Integration host factor from Bacteroides, a DNA-bending protein, poses a problem of mixed chemistry. The site combines nonpolar side chains on helices and strands with polar and charged groups, and a binder must cover the former without stranding the latter away from water.

The target sequence, possibly a single domain, was: MTQKELIKSISLKTGYKREVVEKIMTAYTAVAFEEFERQGSIKLSNLGVLRYTNSIPHNGYNPVSGKHMVFTGRNKIKFIPSKALDMMLNKPKGN

The starting design was an 84-residue minibinder of two helices joined by a loop: MSEAERRERRELALAGALILEAWDAWLAARIIRRNVREYPEELSPEEREEYLRLARAFERTGDRTARRALRILDEVRRRREAAQ

Predicted starting complex, target first:
């Protein structure tokens, strides 16, 4: 993982201690998590959008537990790539 | 401001954008892995594996993008030192 390396580099470039930089980046993560849970989606810079799809609760059988249960309707996670990323993944010959 | 200063500002802006992109990729992977872990009853085995493949793809993207950002910052630092 390069997260620690990135935090160290930001600390060196800004003059702030690693602990301060790490606290800020941790807070960014926590705020982003809260936004995702609240809105059901989050914009990922230049990558696209991550979102929940389909939120209708339903009944089903759980083969792990062996029980019928109500599924909460928390849905599949879907990633919708940005135009820029989609173009890179489908680039034409010679480019 | 000079052309060299404008170029450097663009390079630093690009590095900053790549830093945020890398962090967002790691965040996406964290979100996916949390969902898989906390709601095991809502995913089939095939869906679980698909999510984990997606999370790993985001982790690789984050690592690669962070290294690219760090290379840009190193190049800027080297040019500044050479100009002294």
């Amino acid at each position: 993982m390069t997260q620690k390396e990135l935090i160290k580099s930001i600390s060196l470039k800004t003059g702030y201690k690693r602990e301060v930089v790490e606290k800020i980046m941790t807070a960014y993560t926590a705020v982003a998590f809260e936004e995702f849970e609240r809105q059901g989606s989050i914009k990922l810079s230049n990558l696209g959008v991550l979102r929940y799809t389909n939120s209708i609760p339903h009944n089903g059988y759980n083969p792990v537990s062996g029980k019928h249960m109500v599924f909460t309707g928390r849905n599949k996670i879907k990633f919708i790539p940005s135009k820029a990323l989609d173009m890179m993944l489908n680039k034409p010959k010679g480019n | 401001m000079s052309e060299a200063e404008r170029r450097e500002r663009r390079e630093l802006a690009l590095a900053g954008a790549l830093i945020l992109e890398a962090w967002d990729a790691w965040l996406a992977a964290r979100i996916i892995r949390r969902n898989v872990r906390e709601y095991p009853e809502e995913l089939s085995p095939e869906e679980r594996e698909e999510y984990l493949r997606l999370a790993r793809a985001f982790e690789r993207t984050g690592d690669r993008t962070a290294r690219r950002a760090l290379r840009i910052l190193d190049e800027v630092r080297r040019r500044r030192e050479a100009a002294q």

All structures were computed, and every verdict on binding came from calculation rather than experiment. Each variant was made from, and compared with, the best design so far, called the reference. All mutations were in the binder.

## Variant 1: positions 27 and 63

Leu27Lys + Asp63Thr was predicted to bind far worse, and no reliable pose emerged. Leu27, in the first helix, had lain against target Thr29, Ala32 and Phe33, whereas Asp63, in the second, only grazed target Thr2. Burying a lysine charge was the likelier problem, though the mutations were not separated.

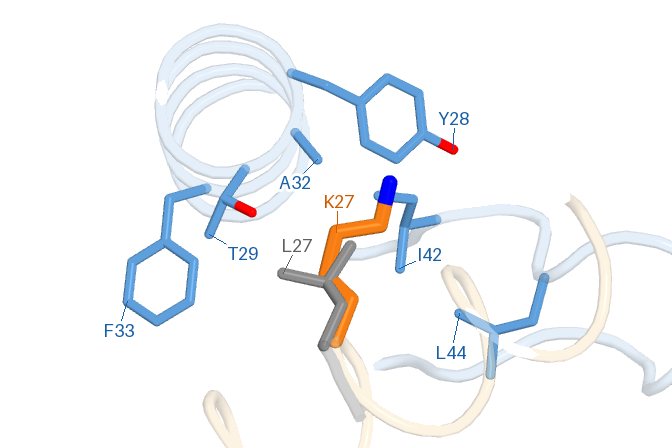
Leu27Lys, laid onto the earlier pose near target Thr29, Ala32 and Phe33, with the old side chain gray, the new one orange and target residues blue. The close-ups each come from a single predicted structure, whose polar contacts are dashed; the description keeps to bonds found in a majority of the models.

## Variant 2: position 28

Ala28Phe was predicted to leave binding about the same and was not kept. In the first helix, alanine had scarcely reached target Leu44 and Leu50. The ring met both, plus target Leu47, Gly48 and Phe79, yet this extra nonpolar contact brought no evident benefit.

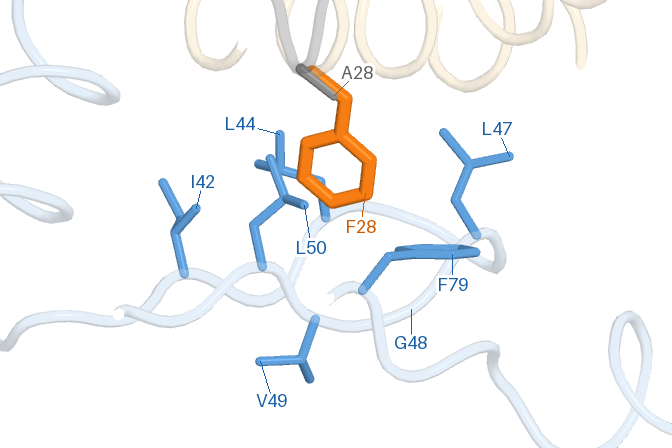
Ala28Phe with target Leu44, Leu47, Leu50 and Phe79.

## Variant 3: position 42

Glu42Phe was predicted to strengthen binding and became the reference. The loop glutamate had touched target Phe71 and hydrogen-bonded to the backbone of target Thr72. Phenylalanine gave up that bond but rested against target Phe71 and Asn75, suggesting that an aromatic neighbor suited Phe71 better than a carboxylate did.

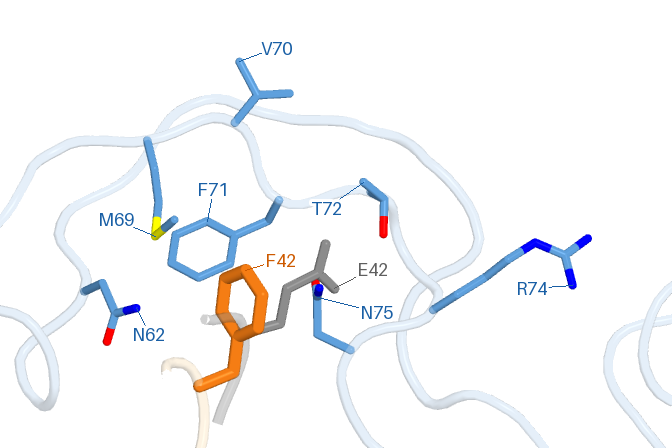
Glu42Phe with target Phe71, Thr72 and Asn75.

## Variant 4: position 21

Glu21Met was predicted to weaken binding and was discarded. Methionine retained this first-helix position's contact with target Leu47 and added target Asn46, but binder Leu27 and Arg30 lost touch with target Phe33. A polar side chain may have been preferable beside the target's loop.

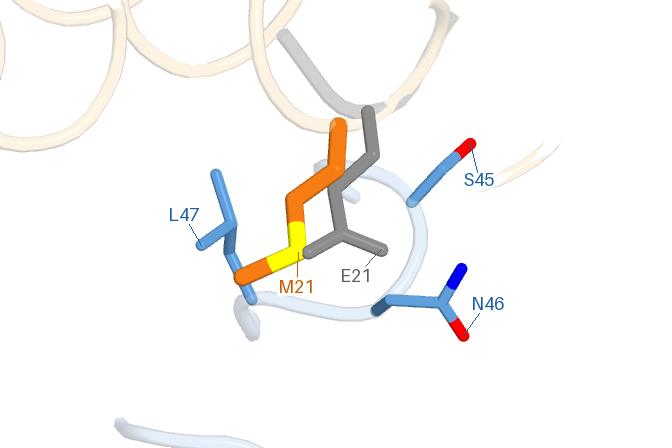
Glu21Met with target Asn46 and Leu47.

## Variant 5: positions 34 and 43

Arg34Tyr + Leu43Tyr was predicted to bind worse and was dropped. In the first helix, Arg34 had contacted target Phe33 and formed a salt bridge with target Glu37; tyrosine found no lasting partner. In the loop, Tyr43 improved on leucine's glancing contact with target Lys76 and hydrogen-bonded to the target Ile77 backbone, while binder Phe42 left target Phe71. These losses may have outweighed the gains, but neither mutation was tested alone.

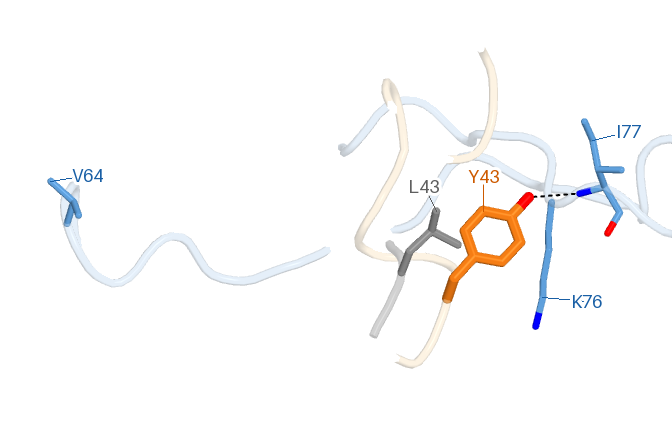
Leu43Tyr with target Lys76 and Ile77.

## Variant 6: position 47

With Glu47Tyr, binding was predicted to weaken, so the reference stood. This second-helix glutamate had formed a salt bridge with target Lys76. Tyrosine still lay against the lysine, but a neutral ring was apparently a poor substitute for an opposite charge.

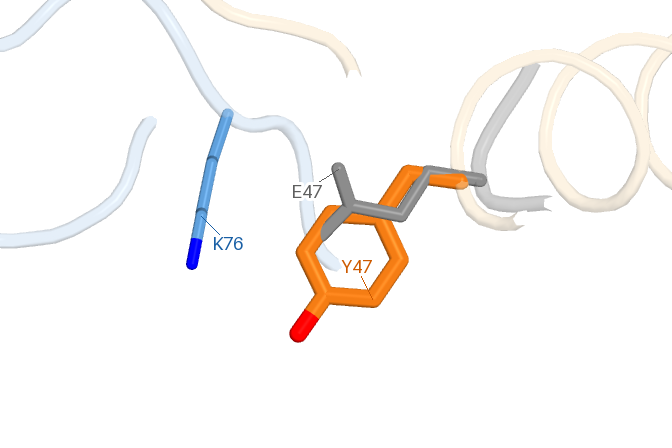
Glu47Tyr with target Lys76.

## Variant 7: positions 27 and 31

Leu27Met + Ile31Leu was predicted to bind better, and both mutations were carried forward. Leu27 had touched only target Phe33 in the reference, whereas the longer, flexible methionine also reached target Tyr28, Thr29 and Ala32. One turn along, Leu31 kept isoleucine's partners, target Phe33, Phe36 and Leu50, and binder Arg34 gained a hydrogen bond to target Tyr52. The pair probably fitted this nonpolar surface more closely, although the credit could not be divided.

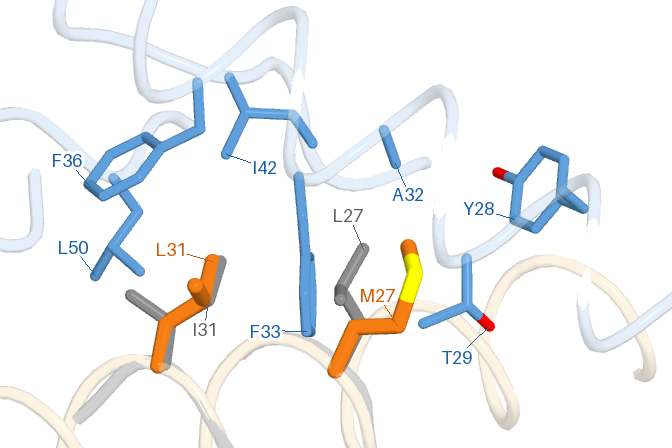
Leu27Met + Ile31Leu with target Tyr28, Thr29, Ala32, Phe33, Phe36 and Leu50.

## Variant 8: position 63

Asp63Ser was predicted to strengthen binding and gave the new reference. Neither side chain made a persistent target contact, and the only addition was a potentially repulsive approach of binder Arg77 to target Lys13. The contacts did not explain the gain.

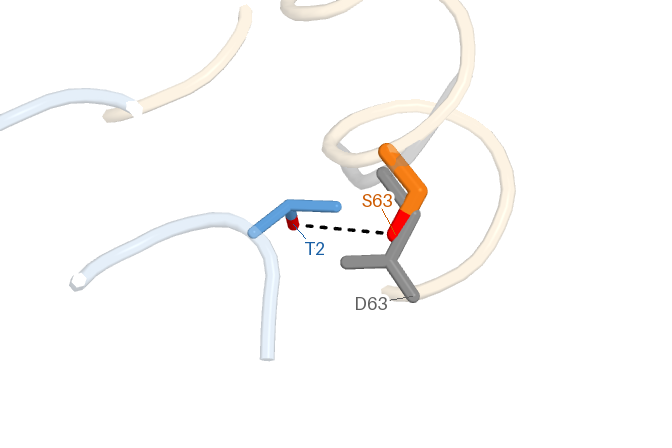
Asp63Ser with target Thr2.

## Variant 9: position 74

Asp74Glu, in the second helix, was predicted to bind worse and was not kept. Neither acid engaged the target steadily. Binder Trp26 lost contact with target Met1, and binder Leu73 and Arg77 parted from target Lys13, so the longer side chain may have acted indirectly.

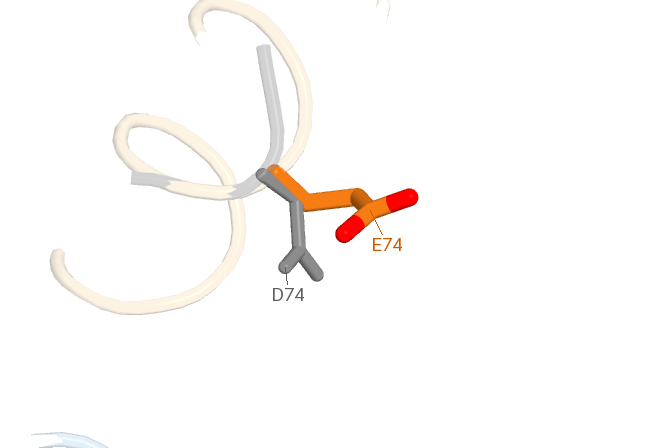
Asp74Glu, with no target residue close enough to be drawn.

## Variant 10: position 26

Trp26Phe left predicted binding essentially unchanged, and tryptophan stayed. Its broad ring, on the first helix, had covered target Met1, Thr2, Gln3 and Leu6, of which phenylalanine retained only Gln3. Binder Trp23 took up contact with target Leu6 as binder Ile19 lost it, perhaps compensating in part.

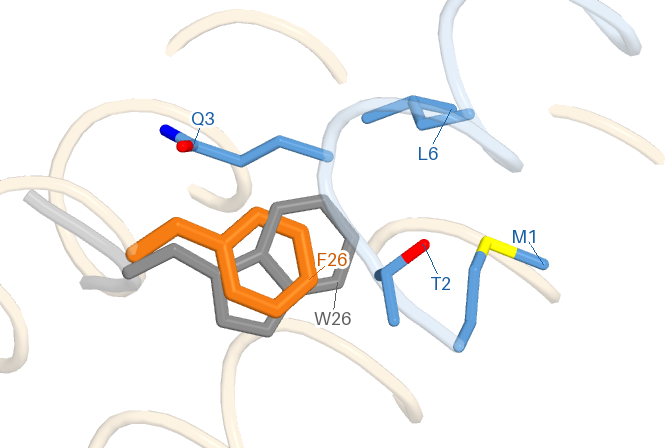
Trp26Phe with target Met1, Thr2, Gln3 and Leu6.

## Variant 11: position 47

Glu47Val was predicted to weaken binding greatly and was rejected. Valine lost the salt bridge to target Lys76 and made no stable contact in its place. Binder Glu41 and Phe42 also parted from target Asn62 and Met69, respectively. Like tyrosine, valine lacked the charge, and its shortness and poor helix propensity may have added to the cost.

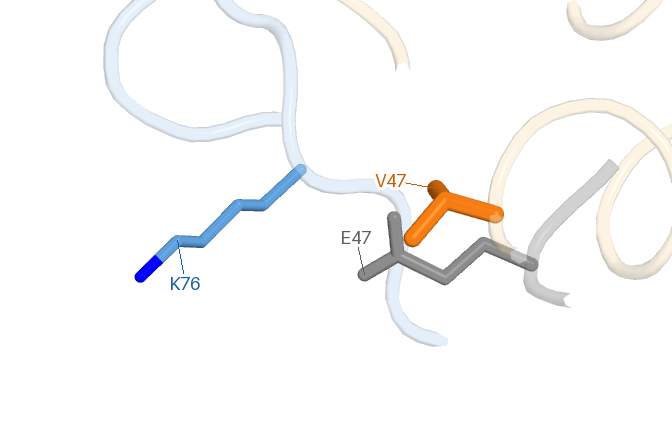
Glu47Val with target Lys76.

## Variant 12: position 63

Ser63Ala was predicted to bind about as well as the reference, which kept serine. Alanine touched target Met1, where serine had had no regular partner. The hydroxyl thus seemed dispensable, and the earlier gain may have come from removing aspartate's charge or bulk.

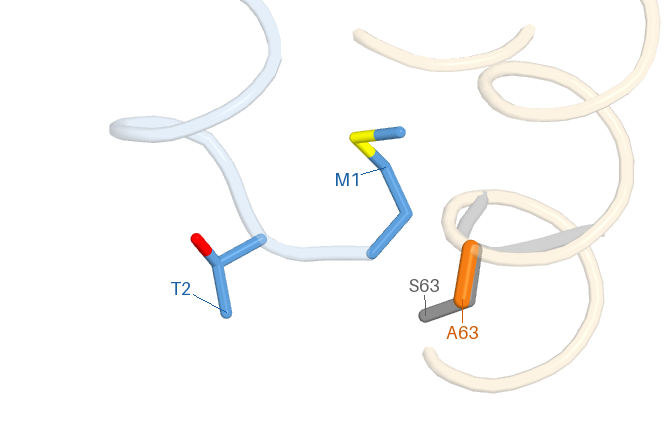
Ser63Ala with target Met1 and Thr2.

## Variant 13: positions 24 and 51

Asp24Leu + Tyr51Pro was predicted to bind far worse, yielding no credible pose, and was discarded. In the first helix, Asp24 had hydrogen-bonded to target Tyr28 and to both the side chain and backbone of target Ser45. Tyr51 had bonded to the target Ile77 backbone. Neither replacement could supply these bonds, and proline could also have kinked the second helix. Either mutation might have been responsible.

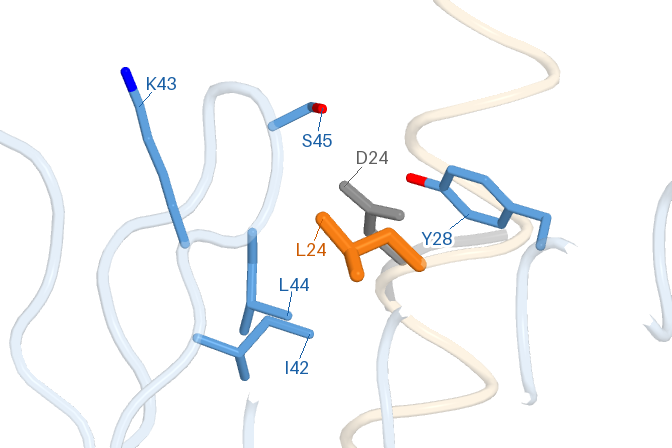
Asp24Leu, laid onto the earlier pose near target Tyr28, Leu44 and Ser45.

## Variant 14: position 41

Glu41Ile was predicted to weaken binding and was set aside. Glu41 had made a backbone hydrogen bond with target Asn62 and leaned on target Met69. Isoleucine met target Val64 instead, and binder Phe42 also lost target Met69. The branched side chain may have shifted the binder's loop.

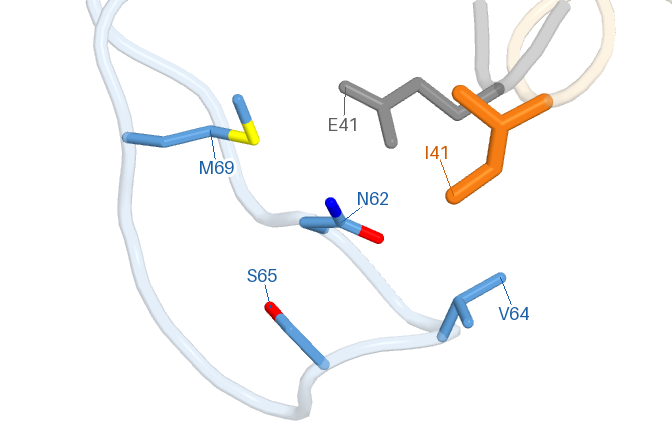
Glu41Ile with target Asn62, Val64 and Met69.

## Variant 15: position 39

Tyr39Phe made no appreciable difference to predicted binding and was not adopted. The loop ring remained against target Asn75 and also touched target Arg74, suggesting that its hydroxyl contributed little.

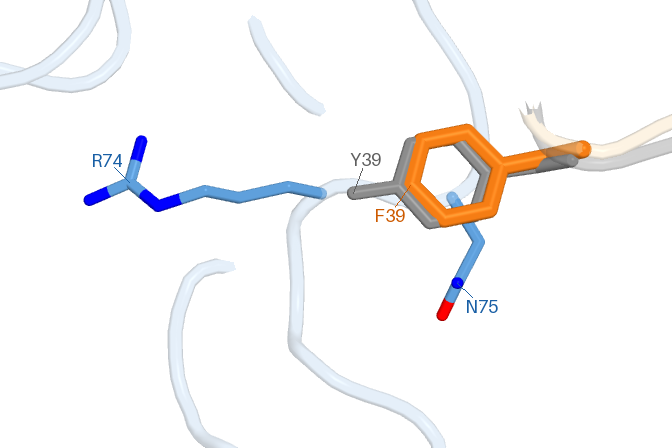
Tyr39Phe with target Arg74 and Asn75.

## Variant 16: position 31

Leu31Val was predicted to bind far worse, and leucine remained. Valine touched the same target residues, Phe33, Phe36 and Leu50, although binder Leu43 lost target Lys76. The branched isoleucine had been tolerated here, so valine's smaller volume was the likelier cause, perhaps leaving the patch loosely filled.

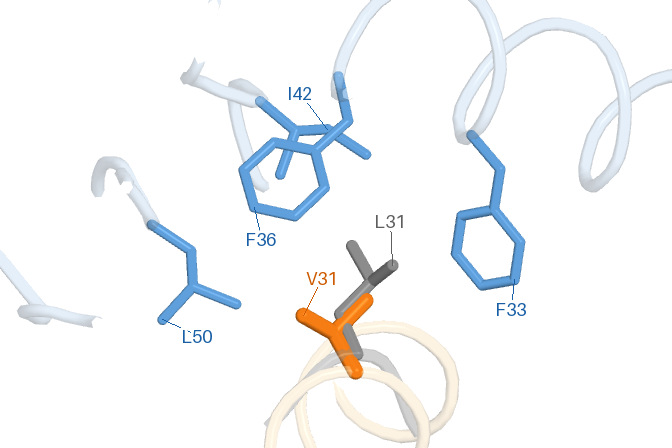
Leu31Val with target Phe33, Phe36 and Leu50.

## The final design

The best design was variant 8, carrying Leu27Met + Ile31Leu + Glu42Phe + Asp63Ser. It had a confidently modelled interface and was predicted to bind far better than the starting design.

Its sequence was: MSEAERRERRELALAGALILEAWDAWMAARLIRRNVREYPEFLSPEEREEYLRLARAFERTGSRTARRALRILDEVRRRREAAQ

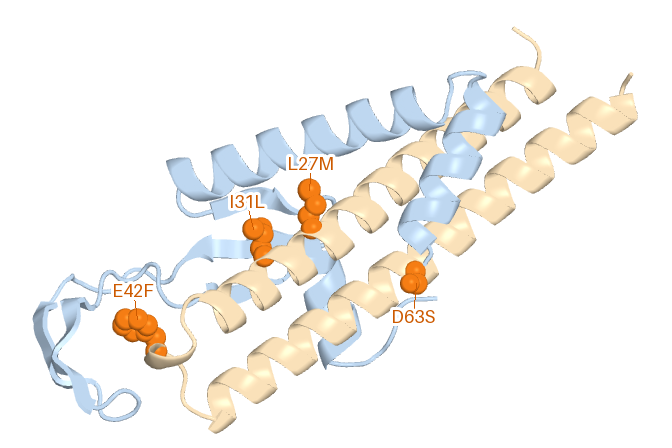
The final complex, with the target pale blue, the binder pale orange and side chains that differ from the start as orange spheres.

The predictions favored well-fitted nonpolar side chains at the center: methionine at binder position 27 with leucine at 31, covering target Tyr28, Ala32, Phe33, Phe36 and Leu50. In the loop, they favored phenylalanine at 42, against target Phe71. Binder Trp23, against target Ile7, Met25 and Tyr28, also anchored the model but was never varied.

Around this core, the predictions favored glutamate at binder position 47, opposite target Lys76, glutamates at 21 and 41, aspartate at 74, and a small neutral residue at 63. Paired mutations gave less direct support for keeping binder Asp24, Arg34 and Tyr51 with their polar partners. Positions 26, 28 and 39 tolerated phenylalanine without gain. The changes to avoid, on these predictions, were shrinking position 31, trading salt bridges or hydrogen bonds for nonpolar contact without a well-matched partner, and probably placing a charge at 27 or proline within a helix.